# A nanobody against a SnoaL-like domain: mutations at a CDR2-centred interface

The target is a SnoaL-like domain-containing protein, and the binder is a nanobody (VHH). Structures and binding outcomes alike come from computer prediction; none was measured in a laboratory. Residues are numbered sequentially along each chain, not by an antibody scheme.

Target sequence: MTTDNKNIVQGALTALVATGDVDALASLLSDDFVHHRPDATSKTKAEWLAAVGAALVPLGGMQVEIQHVLADGDHVVMHSKRRLPGAGPEIAVVDIWRLDEGLIAEAWEIIEPVTQAAANLTWWESADH

Starting design: EVQLVESGGGLVRAGGSLRLSCAASLRTSDISVNGMGWFRQDPGKEREFVAAIGHRGWTWSYPDSVKGRFTISKDNARNAVYLQMNNLKPEDTAVYYCAVVVRRYSDGTHYEYWGQGTQVTVSS

The two are predicted to dock like this:
Amino acid sequence: MTTDNKNIVQGALTALVATGDVDALASLLSDDFVHHRPDATSKTKAEWLAAVGAALVPLGGMQVEIQHVLADGDHVVMHSKRRLPGAGPEIAVVDIWRLDEGLIAEAWEIIEPVTQAAANLTWWESADH
Amino acid sequence: EVQLVESGGGLVRAGGSLRLSCAASLRTSDISVNGMGWFRQDPGKEREFVAAIGHRGWTWSYPDSVKGRFTISKDNARNAVYLQMNNLKPEDTAVYYCAVVVRRYSDGTHYEYWGQGTQVTVSS
């Protein structure tokens, strides 16, 4: 079950990368799929697929290195390191996926540019927090 | 129709190297290869993604299991993908499957083809 959910998520992302066609990804999402951002904004299935499709061209040649894939119950967490094209900066990404009856129903994504990581750590090192 | 020819598997001692090869033969000019990659599976376990090269040169790899030991490459002229496997360990023992995604020009439909698998066995 949890291994099946890992395979579904990984298969969805592999299909997108292999084809460049969001229809392959769309078939693995539930009709009521929602993608959440940390700023409390969200996208519907159609809005998210459009955004993904628009990004595939300028992000051609992106290198994705999966660091961890973890599953518990109906949730899958994917932690990746990605290098943007054109010798661009590296980003750390955490994607959390919720599956329902073998389809991806919800996602949350956290992105941290590596160049900003040191500035973010000053929050942790402050005595007044 | 696509025919996949896998090769390069076999028995090797721990610390050794193998190079897996998978070439796609296209039976029609109406299709092109969009992506190629490798998966592996132990008996009784789920199939595990290893690495792929896909659309517009995107690469995707799973380094927790392979931590810099495996390198994927592609020969576009031959529609072939290679997996160079170095410093092999007994836990790398599995059936390795080539997977290929093709696109039909006439309607843009994508089709997925799988190899029959090649056994890799790493002995202590």

The starting design sits on the target mainly through CDR2. Binder T59 and S61 pair backbone to backbone with target M62, V64 and I66, while H55 and R56 make similar backbone hydrogen bonds to target V17 and G61. Between them, W58 covers a largely nonpolar patch (V17, L56, L59, M62, V64), and W60 lies against L13, V64, I66 and M78. Framework residues Y62 and P63 extend the contact along the strand, and H110 in CDR3 rests on target T19 and D21. Each variant below is built on the running best and compared with it.

## 1. G57D

Once G57D is introduced, the binder becomes neither a tighter nor a weaker binder, by prediction. The running best remains the starting design. Binder position 57 lies in CDR2, where glycine only grazes target G61. Aspartate adds a negative charge but settles into no firm contact, merely brushing G61 and M62. Neighbouring W58 loses its contact with target V64. A side chain that finds no partner probably has little to contribute, which fits the flat result.

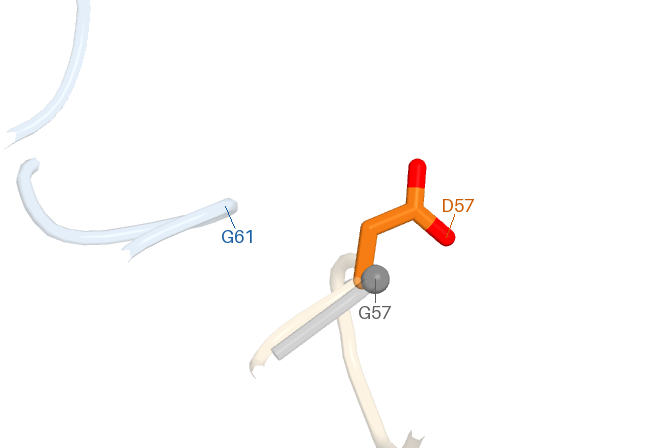
Close-up of G57D, with the old side chain in gray, the new one in orange and target residue G61 in blue. The close-ups each come from a single predicted structure, whose polar contacts are dashed; a bond that most other predictions lack is treated as absent in the text.

## 2. N34T and S61H

Scoring N34T with S61H suggests poorer predicted binding to the target, so neither mutation is carried forward. In CDR1, N34 lightly touches target A18 and T19; in CDR2, the backbone of S61 hydrogen-bonds with target V64 and I66. The model places neither T34 nor H61 reliably, so the new contacts cannot be read. Histidine is much bulkier than serine and may disturb the pairing at position 61, but the two mutations are not separated here.

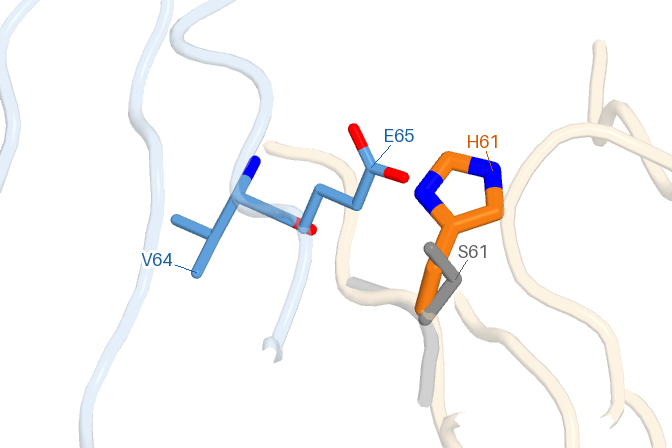
Close-up of S61H, with target residues V64 and E65.

## 3. R56N and W60L

Probably, R56N and W60L together leave the binder binding the target more tightly, and this pair becomes the running best. Both positions are in CDR2. R56 packs against target V57; N56 instead hydrogen-bonds through its side chain to the backbone of L56 and packs on G60, while the backbone bond to G61 stays. W60 covers target L13, V64, I66 and M78; L60 gives up M78 but gains T14 and V17. Leucine is smaller yet still nonpolar, which plausibly suits this greasy surface. The gain is not free of cost, as H55 loses its contacts with V17, T19 and G20. Credit cannot be divided between the two mutations.

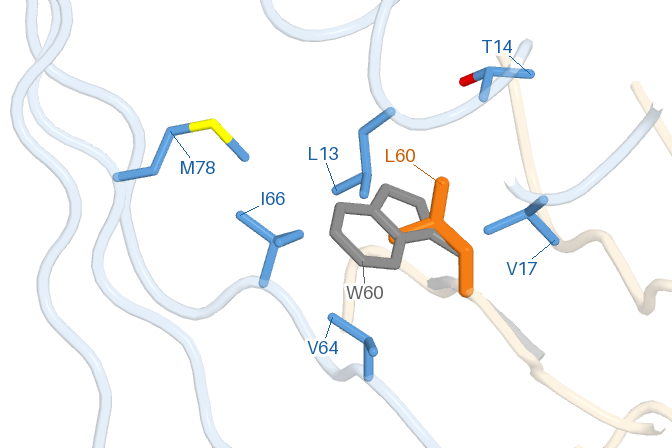
Close-up of W60L, with target residues L13, T14, V17, V64, I66 and M78.

## 4. G35V and G57L

Once G35V and G57L are introduced, the binder becomes a much weaker binder in the prediction, and the running best is unchanged. G35, in CDR1, makes a backbone hydrogen bond with target A18, and G57, in CDR2, grazes G61 and M62. Neither V35 nor L57 receives a dependable position. Both mutations put a nonpolar side chain where glycine had none, and that added bulk may be hard to accommodate. Which of the two does the damage remains open.

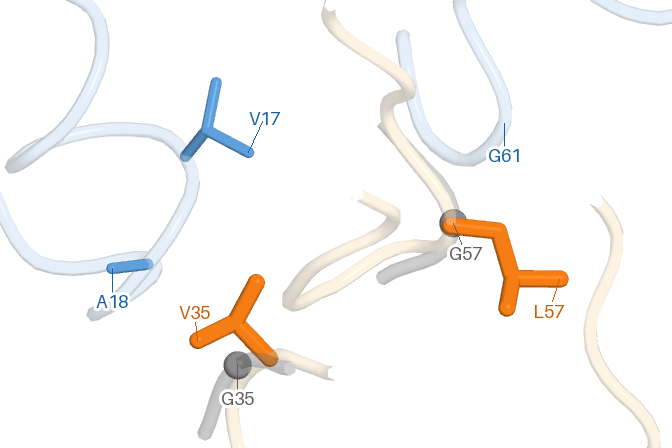
Close-up of G35V and G57L, with target residues V17, A18 and G61.

## 5. H55Y and G57D

Scoring H55Y with G57D suggests better predicted binding to the target, and both mutations join the running best. In CDR2, H55 has no steady contact in the current design. Y55 forms a backbone hydrogen bond with target V17 and packs on T19, G20 and L56. D57 still only skims G61 and M62. Nearby, N56 adds a side-chain hydrogen bond to the backbone of V57 and W58 adds one to the backbone of L56, although G35 loses its bond with A18. Tyrosine's larger aromatic ring offers more surface for packing, a plausible source of the gain, but the pair was tested together.

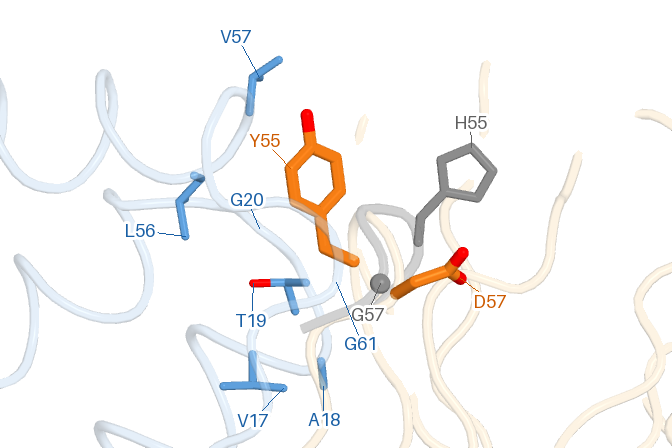
Close-up of H55Y and G57D, with target residues V17, A18, T19, G20, L56, V57 and G61.

## 6. W58F and S61N

Probably, W58F and S61N leave the binder binding the target just as tightly, and the running best stays as it was. At the centre of CDR2, W58 packs on target L56, L59, M62 and V64 and hydrogen-bonds to the backbones of L56 and L59. F58 keeps much of the packing, trading V64 for G60, but cannot make those side-chain hydrogen bonds. N61 preserves the backbone pairing with V64 and I66 and adds packing on E65. The losses and gains may roughly cancel.

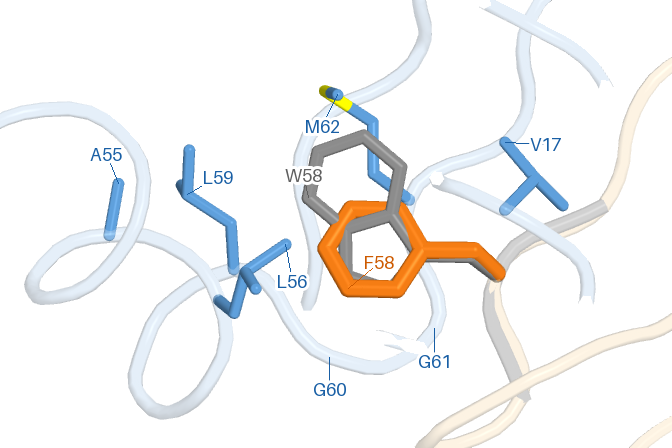
Close-up of W58F, with target residues V17, A55, L56, L59, G60, G61 and M62.

## 7. G54L and T59N

Once G54L and T59N are introduced, the binder becomes, by prediction, a far weaker binder, and neither is kept. Both lie in CDR2. G54 just touches target V17 and A18, while T59 pairs through its backbone with M62 and V64. The modelled positions of L54 and N59 are too uncertain to interpret. Leucine at a glycine position introduces bulk close to the target, a possible problem, but the contacts do not show which mutation matters.

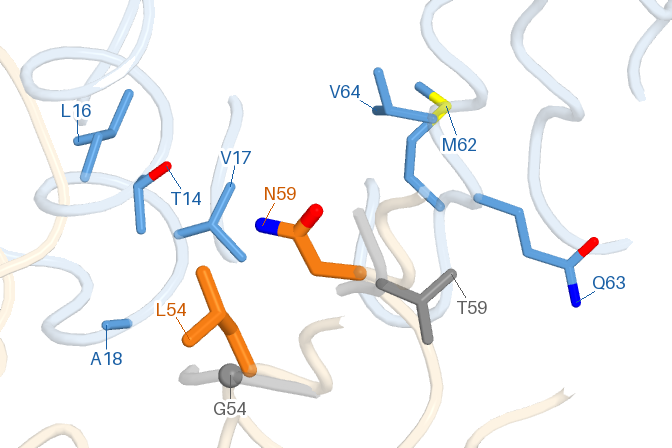
Close-up of T59N and G54L, laid onto the earlier design's pose, with target residues T14, L16, V17, A18, M62, Q63 and V64.

## 8. W58I

Scoring W58I suggests better predicted binding to the target, and isoleucine enters the running best. Tested alone, this mutation carries its own result. W58 packs on target L56, L59, M62 and V64 and bonds to the backbones of L56 and L59. I58 gives up both hydrogen bonds and the V64 contact, but packs on V17, L56, L59 and M62. A compact aliphatic side chain probably matches this nonpolar patch better than the large indole.

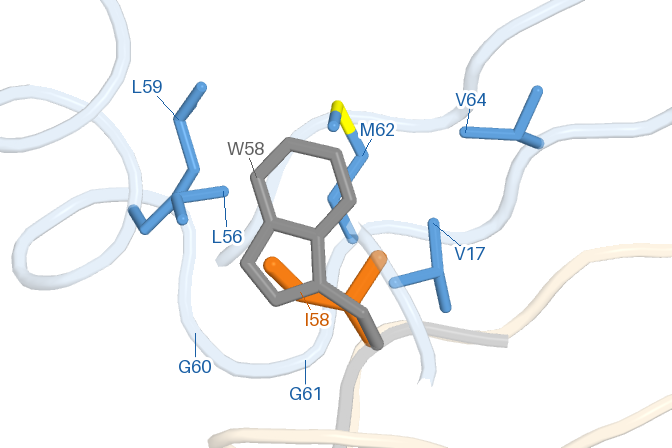
Close-up of W58I, with target residues V17, L56, L59, G60, G61, M62 and V64.

## 9. T59I

Probably, T59I leaves the binder binding the target just as tightly, and threonine stays in the running best. At position 59 in CDR2, the backbone pairing with target M62 and V64 is the same with either residue. I59 also packs on Q63, but its neighbour I58 loses contact with L59 and M62. The extra nonpolar contact may simply be offset by that loss.

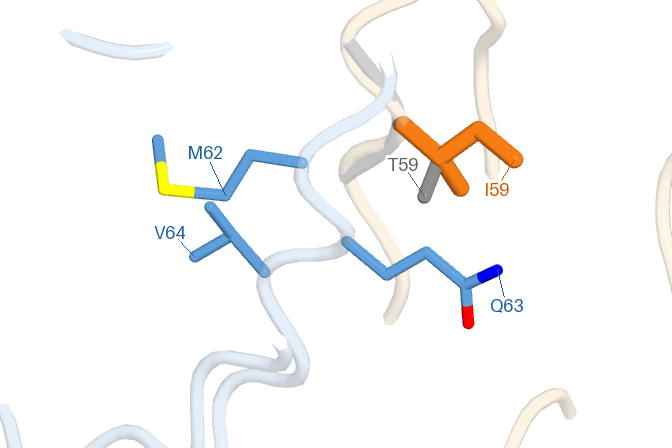
Close-up of T59I, with target residues M62, Q63 and V64.

## 10. T59I and H110W

Once T59I and H110W are introduced, the binder becomes neither a tighter nor a weaker binder in the prediction, and neither is adopted. I59 again keeps the backbone pairing with target M62 and V64 and packs on Q63. In CDR3, H110 packs on T19 and D21 and hydrogen-bonds to the backbone of T19; W110 keeps the packing but bonds to D21 instead. N34 loses its bond to the T19 backbone. Tryptophan, also aromatic and able to hydrogen-bond, probably replaces histidine adequately.

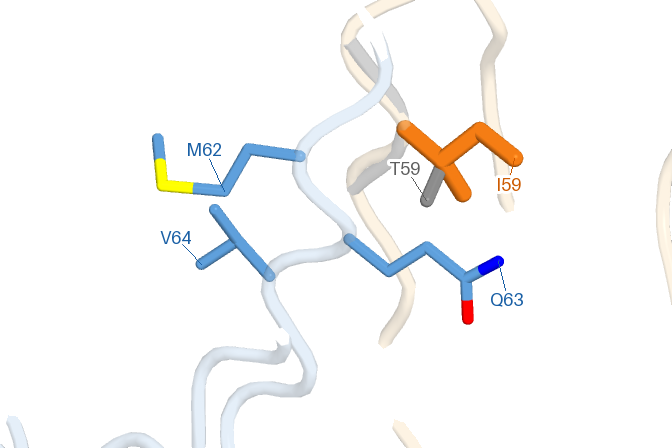
Close-up of T59I in this variant, with target residues M62, Q63 and V64.

## 11. V101F

Scoring V101F suggests far poorer predicted binding to the target, and V101 is retained. This CDR3 residue packs on target A18, and F101 still does. Elsewhere, Y55 no longer packs on T19, and H110 loses its hydrogen bond to the T19 backbone. The larger phenylalanine ring may push neighbouring contacts out of place.

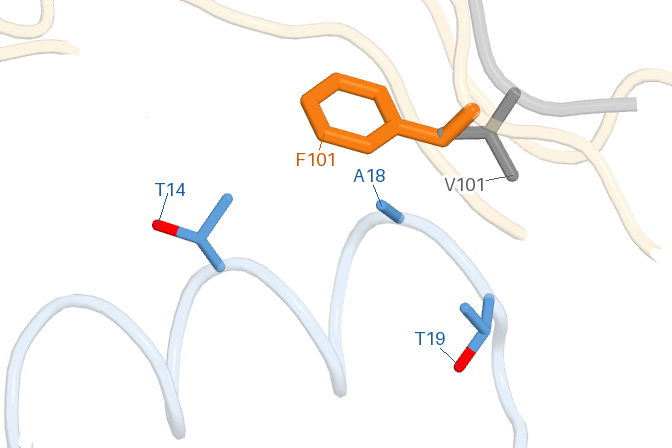
Close-up of V101F, with target residues T14, A18 and T19.

## 12. N34P and Y55H

Probably, N34P and Y55H leave the binder binding the target less tightly, and the running best keeps N34 and Y55. In CDR1, the N34 side chain hydrogen-bonds to the backbone of target T19; P34 can only pack there, since its side chain has no hydrogen-bonding group. In CDR2, H55 retains the backbone bond with V17 and packing on T19 and G20, but loses L56. G35 regains a backbone bond with A18, while H110 loses its bond to T19. The two mutations' shares in the loss cannot be told apart.

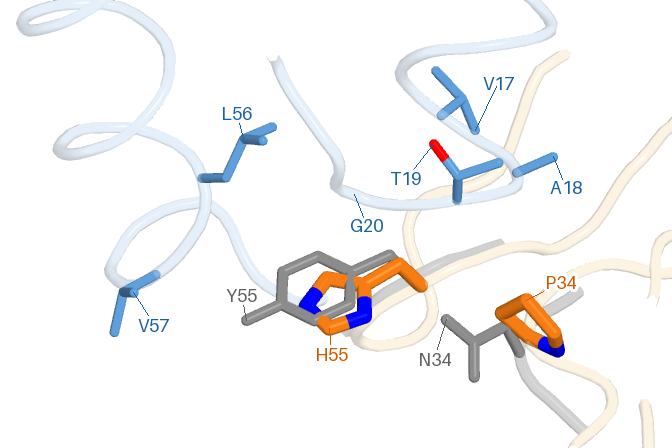
Close-up of Y55H and N34P, with target residues V17, A18, T19, G20, L56 and V57.

## 13. N34T and H110W

Once N34T and H110W are introduced, the binder is predicted to become neither tighter nor weaker, and the running best stands. T34 in CDR1 hydrogen-bonds to the backbone of target A18, where N34 uses that of T19. W110 in CDR3 packs on T19 and D21 and bonds to D21, giving up the bond to the T19 backbone. Both replacements can still hydrogen-bond, which may explain the even result.

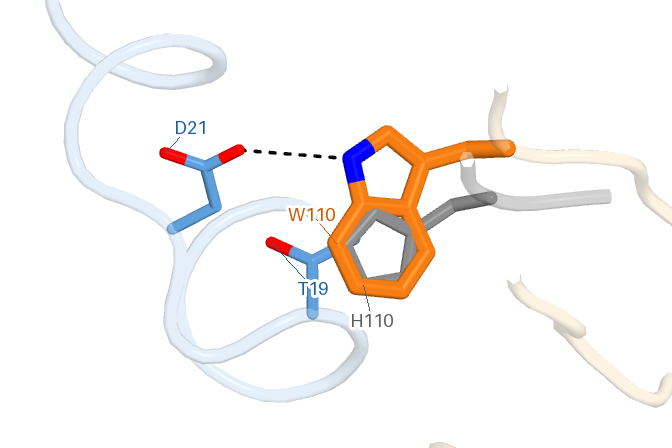
Close-up of H110W, with target residues T19 and D21.

## 14. L60W

Scoring L60W suggests far poorer predicted binding to the target, and leucine remains. In CDR2, L60 packs on target L13, V17, V64 and I66. W60 keeps all four and adds M78, so the direct contacts do not explain the drop. One loss appears elsewhere: V101 no longer packs on A18. Tryptophan's greater bulk may strain the surrounding fit.

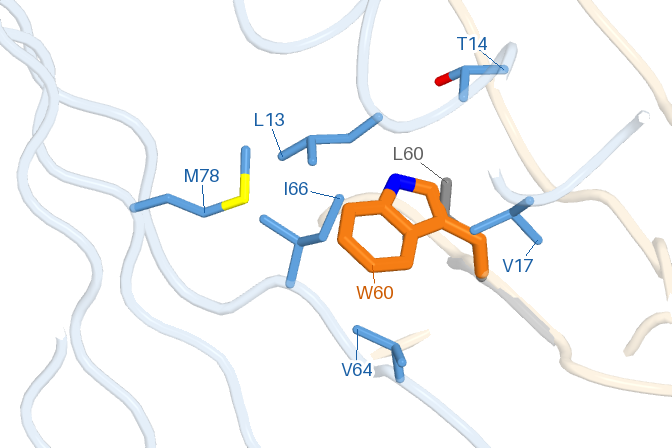
Close-up of L60W, with target residues L13, T14, V17, V64, I66 and M78.

## 15. H110T

Probably, H110T leaves the binder binding the target less tightly, and H110 is kept. This CDR3 histidine packs on target T19 and D21 and hydrogen-bonds to the backbone of T19. T110 retains only a marginal touch on T19, and L60 loses its contact with V17. Threonine is smaller and lacks an aromatic ring, so it probably covers too little of this surface.

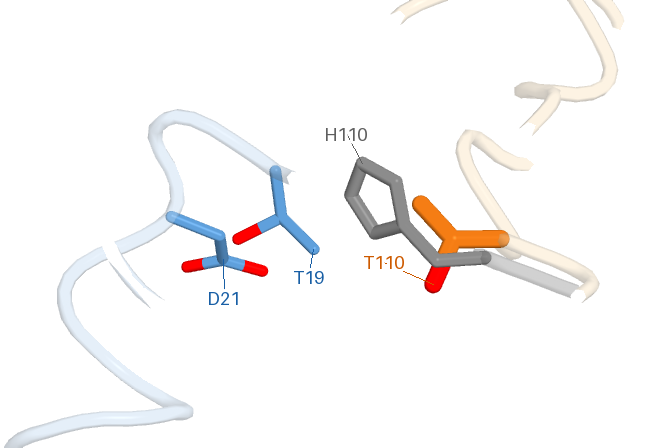
Close-up of H110T, with target residues T19 and D21.

## 16. G54L and I58V

Once G54L and I58V are introduced, the binder becomes a far weaker binder by prediction, and neither is accepted. In CDR2, L54 does pack on target V17 and A18, which G54 scarcely meets. V58, however, reaches only V17, where I58 also covers L56, L59 and M62. Y55 loses L56, L60 loses V17, and binder K67 comes near target K81, which has the same charge. Valine's smaller side chain probably covers less of the patch, but the effect of G54L is not isolated.

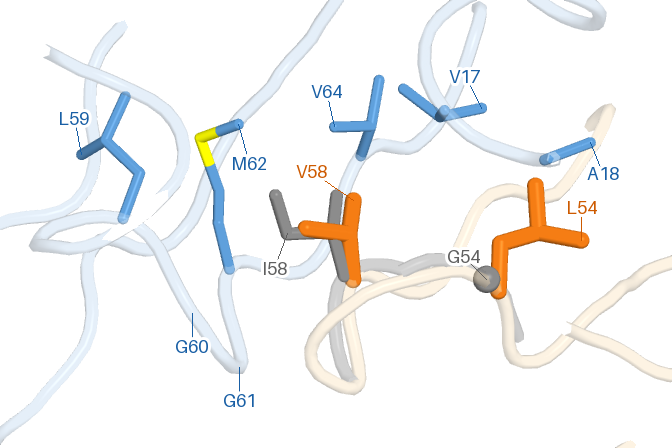
Close-up of I58V and G54L, with target residues V17, A18, L59, G60, G61, M62 and V64.

## The best design

The overall best is the variant reached with W58I. It differs from the start by H55Y, R56N, G57D, W58I and W60L, and its predicted binding is far better, though confidence in the modelled interface is only moderate.

Final design: EVQLVESGGGLVRAGGSLRLSCAASLRTSDISVNGMGWFRQDPGKEREFVAAIGYNDITLSYPDSVKGRFTISKDNARNAVYLQMNNLKPEDTAVYYCAVVVRRYSDGTHYEYWGQGTQVTVSS

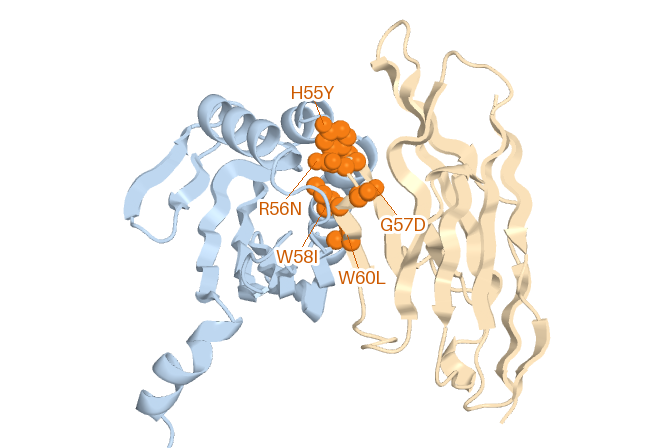
The whole final complex, with the target in pale blue, the binder in pale orange and the side chains that differ from the start as orange spheres.

## What this target wants from a binder

The predictions favor a CDR2 that pairs with the target's strand through its backbone and fills the neighbouring nonpolar surface with compact side chains. Positions 59 and 61 supply the pairing. Isoleucine is tolerated at 59, and asparagine at 61 alongside W58F; S61H and T59N appear only in losing pairs.

Position 58 favors isoleucine over tryptophan, set against target V17, L56, L59 and M62. Valine there fared badly, but only together with G54L. Position 60 favors leucine: returning to tryptophan alone is predicted to cost a great deal. Tyrosine at 55 and asparagine at 56 accompany gains, though neither was tested alone. Aspartate at 57 is neutral by itself in the starting design.

Around target T19 and D21, position 110 favors an aromatic residue that can hydrogen-bond. Histidine and tryptophan appear interchangeable, while threonine is predicted to be worse. Position 34 seems to suit a polar side chain, with the case against proline clouded by Y55H.

Added bulk calls for caution. V101F alone is strongly unfavorable, and leucine at 54 occurs in two variants with large predicted losses, each with a partner mutation. The glycines at 35 and 57 are also doubtful places for nonpolar side chains, on the evidence of one combined variant.